# Designing a nanobody against an archaeal N-acetyltransferase

Our target is an N-acetyltransferase from Archaea: MNLNWVIGLAPKDLDPLWSQAVIDLFMTETKEKYLTSTLRSLPVEPWAANLFLVDGTGPENLQGLMWTSKLSPEIIRVVAFVIRSELQGNGWGSQCWGHFVTAAKQSGFSMVQLEVRSENTRAIEFYKRRGLEVITQIKGYYKSGLGLMMRGPI

Our starting nanobody, numbered sequentially along its chain, is: EVQLVESGGGVVQPGGSLRLSCAASGSISDNYLMAWYRQAPGKQRELVALITSGLRAYSADSVKGRFTISRVNAKDTVYLQMNSLRPEDTALYYCYMYQIYGSTSSHYWGQGTLVTVSS

Folding the sequences together gives this model.
């Protein structure tokens, strides 16, 4: 498998095959089920750090993605950041974060914000190592329990 | 290293047209995005249009239907066709490139080309 992070599609640009690949990835890795219409309406505009982890050019081997959106002139929000479980711990997340930071700084952002399940200790530690801190708890954000809002510099 | 050279800016009446070009040269990967941004006096730089190396093009809502980004075959040159120009389109227009090369990424800006829409 020859995996690479590539500049991928914004949600509104997904065709049916890509939509299904993303829906399947989200279901498998986050237990979030999306309808195609809900997925395509996510508030993510086309830009440099819409990133897909793929082998080849088609949706068949989508292994991860990152989508982000502008929260304010200074703060960018990570809308989704998902990598297949079997690929975690191999540096793919760190590589994606590097690409994202490069693009985000050039676009004028200085802070990043995101939401994460309280039980996702791997992700929380990943973000803490990148300087994010828990700033509040969010009851009811996730069906399964407590969500954490994290924010930090980029 | 990549260099970006813009051209095609100028003064035009409302309703007129202009075509901007941006030629990229140097070490260009096959995994990139090229874009036009603009900055009006007193405003923040904003995305106008982008195109990826896979030829997916996007225009911002404020210019959709009026501005079109395109790329020329066998060259790393992008164009911004600007039709039905309005005074609010007056700005300094910048070419931008972001590219991914293995585990690294880089970005580049042109010097900018001025577009003035004046009645």
């Amino acid at each position: 498998m020859n995996l690479n992070w590539v500049i991928g599609l914004a949600p509104k640009d997904l065709d049916p095959l890509w939509s299904q690949a993303v829906i399947d990835l989200f279901m498998t890795e986050t237990k979030e089920k999306y309808l195609t219409s809900t997925l395509r309406s996510l508030p993510v505009e086309p830009w440099a750090a819409n990133l897909f982890l793929v082998d080849g050019t088609g949706p068949e081997n989508l292994q991860g993605l990152m989508w982000t959106s502008k929260l304010s002139p200074e703060i960018i929000r990570v809308v989704a950041f998902v990598i297949r479980s079997e690929l975690q711990g191999n540096g793919w997340g760190s590589q994606c974060w590097g690409h994202f930071v490069t693009a985000a700084k050039q676009s004028g952002f200085s802070m990043v914000q995101l939401e994460v399940r309280s039980e996702n200790t791997r992700a929380i530690e990943f973000y803490k190592r990148r300087g994010l801190e828990v700033i509040t708890q969010i009851k009811g954000y996730y069906k399964s329990g407590l969500g954490l809002m994290m924010r930090g510099p980029i | 290293e990549v260099q970006l050279v813009e051209s095609g800016g100028g003064v035009v009446q409302p309703g007129g047209s202009l075509r901007l070009s941006c030629a990229a040269s140097g070490s260009i990967s096959d995994n990139y995005l090229m874009a036009w941004y603009r900055q009006a006096p007193g405003k923040q730089r904003e995305l106008v249009a982008l195109i990826t190396s896979g030829l997916r093009a996007y225009s911002a809502d404020s210019v959709k239907g009026r501005f079109t980004i395109s790329r020329v075959n066998a060259k790393d040159t992008v164009y911004l066709q600007m039709n039905s120009l309005r005074p609010e389109d007056t700005a300094l227009y910048y070419c931008y490139m972001y590219q991914i090369y293995g585990s690294t990424s880089s970005h580049y800006w042109g010097q900018g080309t001025l577009v003035t829409v004046s009645s």

Every structure and binding change here is a computed prediction, with nothing measured.

## CDR1 and CDR3

We begin with L33→A + S103→D, and the predicted effect is negative. In CDR1, L33 nestles against target I7, W47 and A48, whereas alanine only grazes I7. The binder's L50 also loses target P46, while position 103 in CDR3 stays against target Q95. Lost hydrophobic contact is a plausible cause, though we cannot separate the edits.

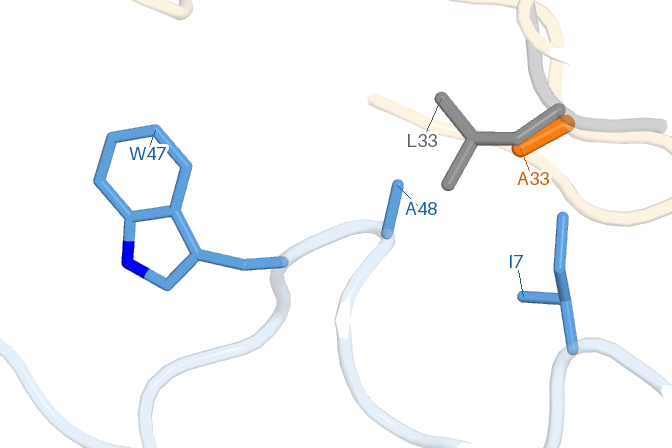
L33→A beside target I7, W47 and A48, with the old side chain gray, the new one orange and target residues blue. Here and below, any dashes link polar atoms that lie close in one sampled model; a bond that most other predictions lack is treated as absent in the text.

Next, G102→N in CDR3 underperforms in silico. Glycine brushes target Q95 and H99, and asparagine finds no lasting partner. The binder's S105 gains a hydrogen bond to target T102, so the contacts offer no clear explanation.

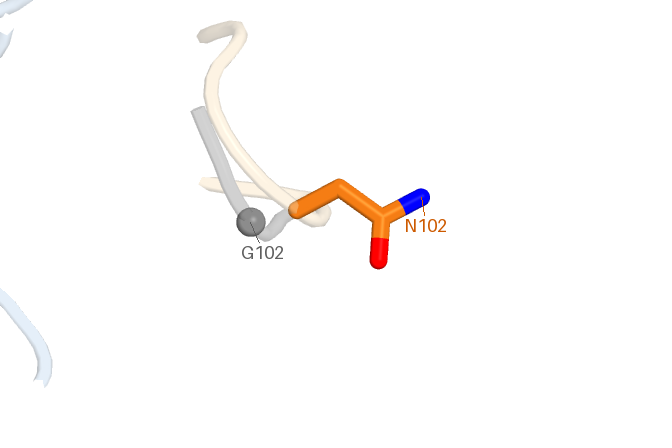
G102→N, with no target residue near enough to draw.

In the same loop, Y96→F + Y98→F + S105→G gives a large predicted loss. Beforehand, Y96 touches target Q106, Y98 lies among target I7, A48, T102 and A103, and both Y98 and S105 hydrogen-bond to target H99. Each edit removes a hydroxyl, but the variant cannot be placed reliably, so we cannot tell which matters.

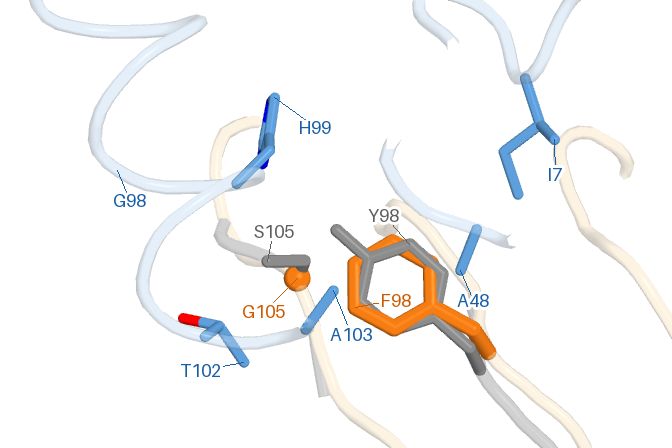
Y98→F + S105→G among target I7, A48, H99, T102 and A103.

## CDR2 and the surface around target P46

With L50→M, the prediction is essentially unchanged. Methionine keeps leucine's contact with target P46 and also reaches W47, but the extra contact brings no evident benefit. The starting sequence remains our working design.

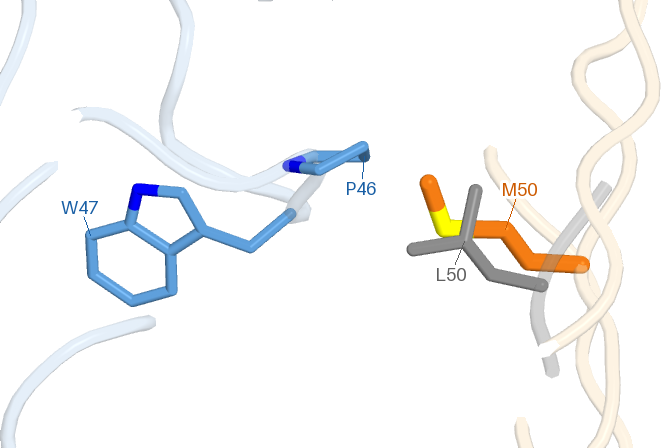
L50→M beside target P46 and W47.

Now take R56→Y + Y98→F, which yields a large predicted gain. In CDR2, arginine touches target L9 and hydrogen-bonds to the backbone of D13. Tyrosine lies against L9, D13 and P46 and hydrogen-bonds to D13, so a ring with a polar tip seems to suit this partly oily, partly charged patch. In CDR3, F98 gives up the bond to target H99's backbone but keeps its other neighbors. Either edit could be responsible, and both enter the working design.

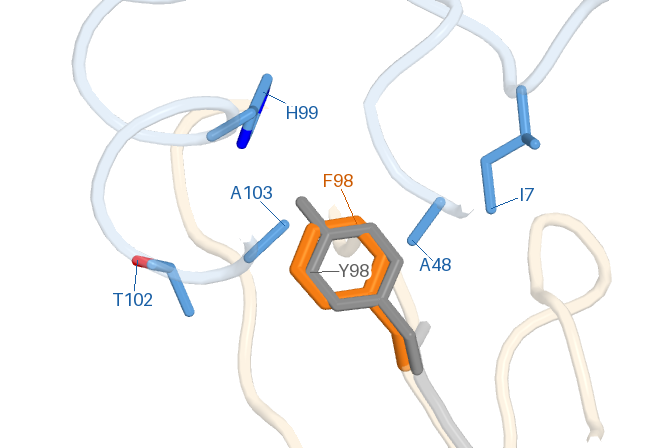
Y98→F among target I7, A48, H99, T102 and A103.

On that background, D30→N + L55→G + Y58→K has a positive predicted effect. Positions 30 in CDR1 and 55 in CDR2 have no stable target contact before or after. K58 preserves tyrosine's contact with target P46 and adds a salt bridge to D13, while the binder's Y56 gains a hydrogen bond to target A10's backbone. Charge pairing is a likely explanation, although it is not isolated. We carry all three edits forward.

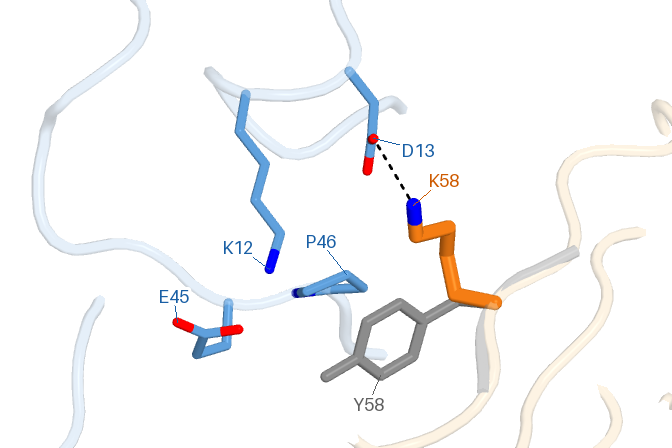
Y58→K near target K12, D13, E45 and P46.

## Across the binding loops

For G102→H + S105→Q + H107→T, all in CDR3, we get a predicted loss. H102 only skims the target, and Q105 hydrogen-bonds to target T102 as well as H99. T107 loses histidine's hydrogen bond to target Q106. The binder's Y96 and W109 also stop resting against Q106, although W109 now hydrogen-bonds to it. The new bonds may not repay the disturbed packing.

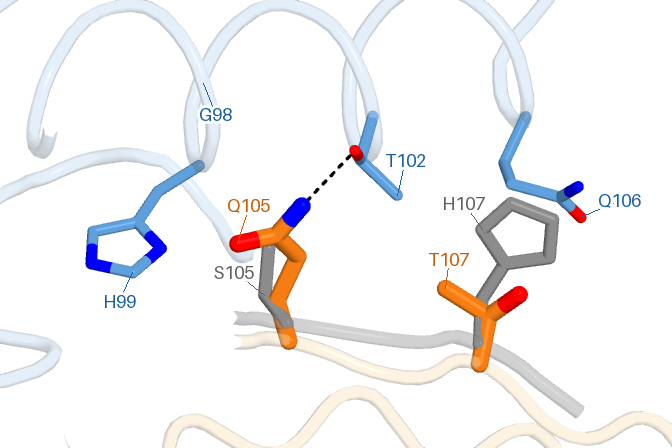
S105→Q + H107→T beside target G98, H99, T102 and Q106.

The variant L33→P + L50→F + Y56→H underperforms badly in silico. In the working design, these CDR1 and CDR2 residues cover target I7, L9, D13 and the P46 to A48 stretch. No trustworthy arrangement emerges for the variant, so we can only speculate that proline strains the backbone or the new rings fit poorly.

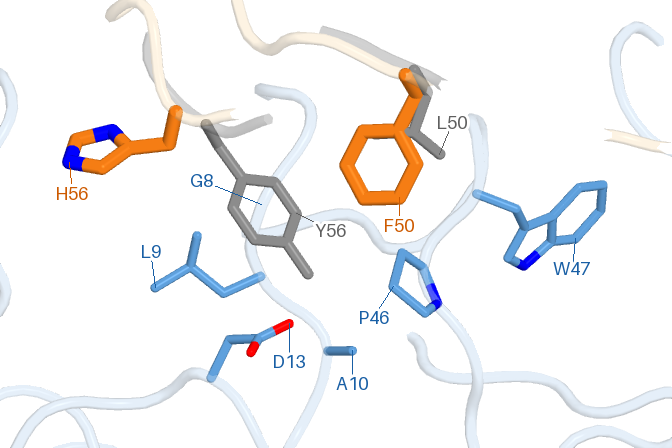
Y56→H + L50→F, overlaid on the earlier design's pose, near target L9, A10, D13, P46 and W47.

What about Y56→W + G102→N + T104→I? The predicted effect is strongly negative. Tryptophan still covers target L9, D13 and P46, but loses tyrosine's hydrogen bonds to A10 and D13. In CDR3, N102 has no settled contact, position 104 still just grazes target H99, and S103 leaves target Q95. The missing bonds may matter, but remember that G102→N is unfavorable even alone.

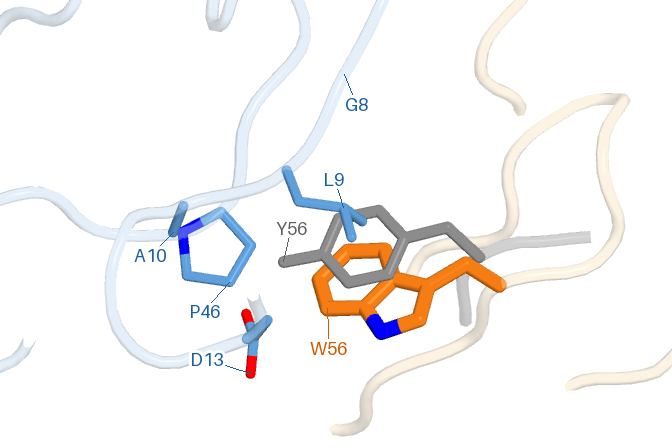
Y56→W among target G8, L9, A10, D13 and P46.

## CDR3 along the target helix

The single edit H107→A outperforms the working design in silico. Alanine stays against target Q106 without histidine's hydrogen bond. In the binder's framework, Q44 now hydrogen-bonds to target K70 and touches P73, and W109 trades its packing against Q106 for a bond to that residue's backbone. The binder's Y96 loses Q106, and N31 loses its bond to target I7. Perhaps the smaller side chain lets the framework settle closer. We keep A107.

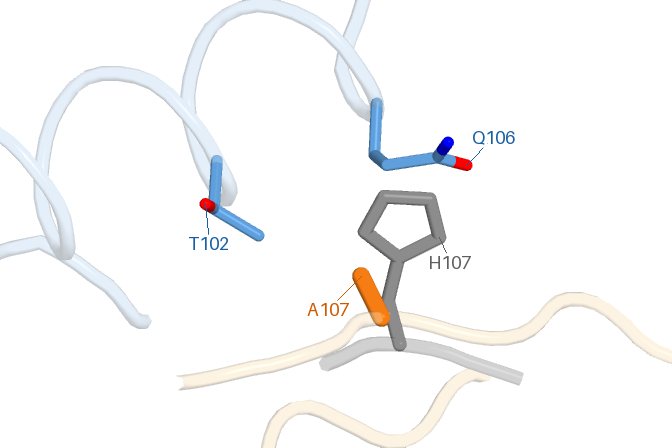
H107→A beside target T102 and Q106.

G102→Q + S106→T comes out about level in silico. Glutamine loses glycine's backbone hydrogen bond to target H99, and position 106 stays at the fringe of target T102. A new bond from the binder's W109 to target Q106 may compensate. The working design stays as it is.

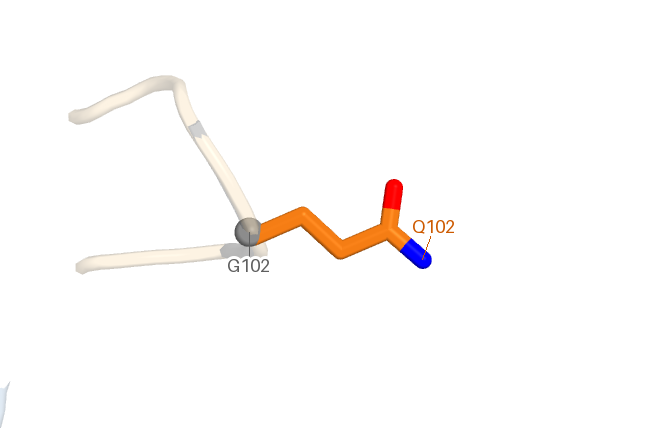
G102→Q, with no target residue within drawing range.

From F98→G comes a large predicted loss. The phenyl ring spans target I7, A48, H99, T102 and A103, bridging a strand, a loop and the helix. Glycine scarcely reaches I7, and the nanobody docks differently. I read this as the removal of a hydrophobic anchor.

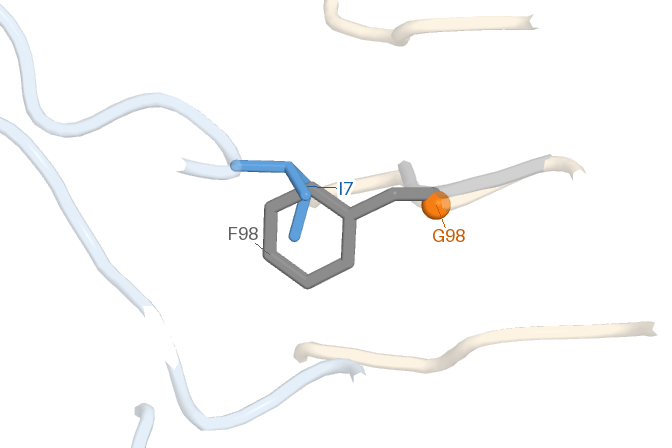
F98→G near target I7, with the old binder overlaid on the new pose.

When we try S105→G, the predicted effect is strongly negative. Serine both rests against target H99 and hydrogen-bonds to it, while glycine offers only a backbone bond. Despite some new contacts elsewhere, the binder's T52 loses target I7, Y56 loses its bond to target A10, and G102 loses its bond to target H99. This small side chain may help hold the wider interface in register.

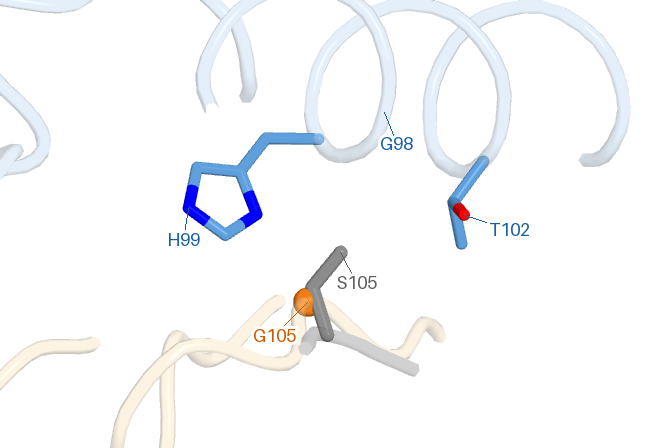
S105→G beside target G98, H99 and T102.

I100→N + T104→N shows a predicted loss. N100 keeps isoleucine's contact with target H99 and adds hydrogen bonds to H99 and the backbone of target W5, while position 104 remains peripheral. The contacts alone don't explain this. Possibly the bonds fail to repay the cost of stripping water from an amide.

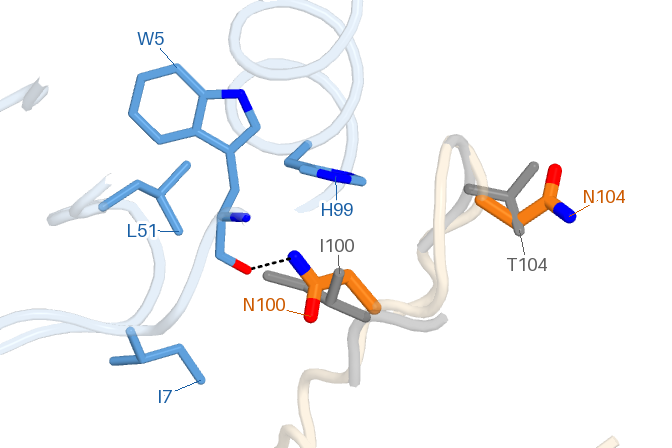
I100→N + T104→N near target W5, I7, L51 and H99.

## Around target D13 and Q106

Consider N30→S + K58→N + Y101→P, which underperforms by a wide margin in silico. Positions 30 and 101 make no sustained target contact either way. Short, neutral N58 still meets target P46 but loses the salt bridge to D13, and the binder's T52, Y56 and G102 also shed interactions. That fits a role for the positive charge, though proline could also reshape CDR3.

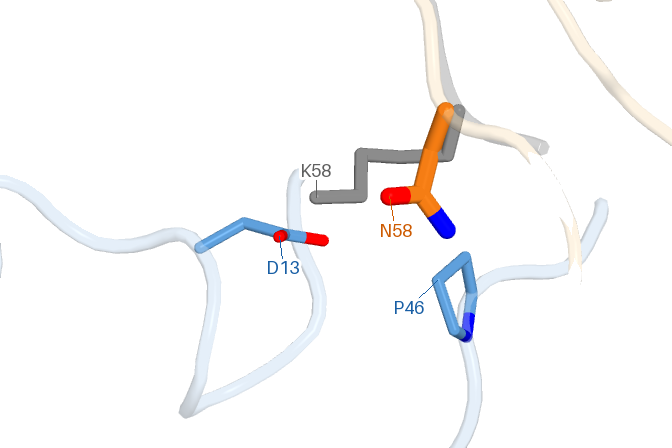
K58→N beside target D13 and P46.

A107→R brings a large predicted loss. Where alanine touches only target Q106, arginine also reaches target K105 and hydrogen-bonds to the backbone of target T102. Yet the binder's Q44, T52 and Y56 lose their links to target K70, I7 and A10, respectively. Bulk may shift the nanobody, and a positive charge beside lysine may add repulsion. Alanine stays.

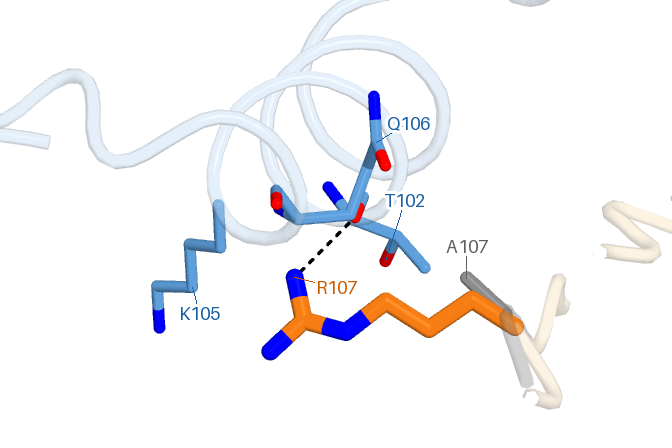
A107→R beside target T102, K105 and Q106.

## What this target wants

Our best design carries D30→N + L55→G + R56→Y + Y58→K + Y98→F + H107→A. It shows a large predicted gain over the start, with a confidently modelled interface.

Its sequence is: EVQLVESGGGVVQPGGSLRLSCAASGSISNNYLMAWYRQAPGKQRELVALITSGGYAKSADSVKGRFTISRVNAKDTVYLQMNSLRPEDTALYYCYMFQIYGSTSSAYWGQGTLVTVSS

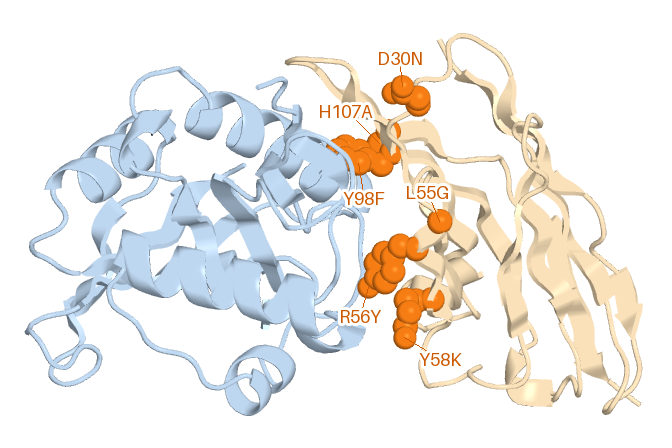
The final complex, with the target pale blue, the binder pale orange and side chains that differ from the start as orange spheres.

In CDR3, the predictions favor an aromatic anchor at 98, serine at 105 against target H99, and a small alanine at 107 beside target Q106. Single edits support each of these. Combined edits suggest, less firmly, tyrosine at 56 and lysine at 58 around target D13 and P46, along with hydrophobic side chains at 33 and 100. Position 50 accepts leucine or methionine.

The predictions disfavor glycine at 98 or 105, asparagine at 102 and arginine at 107. They also caution us against collecting hydrogen bonds for their own sake, because a side chain can gain local contacts while the interface as a whole fares worse.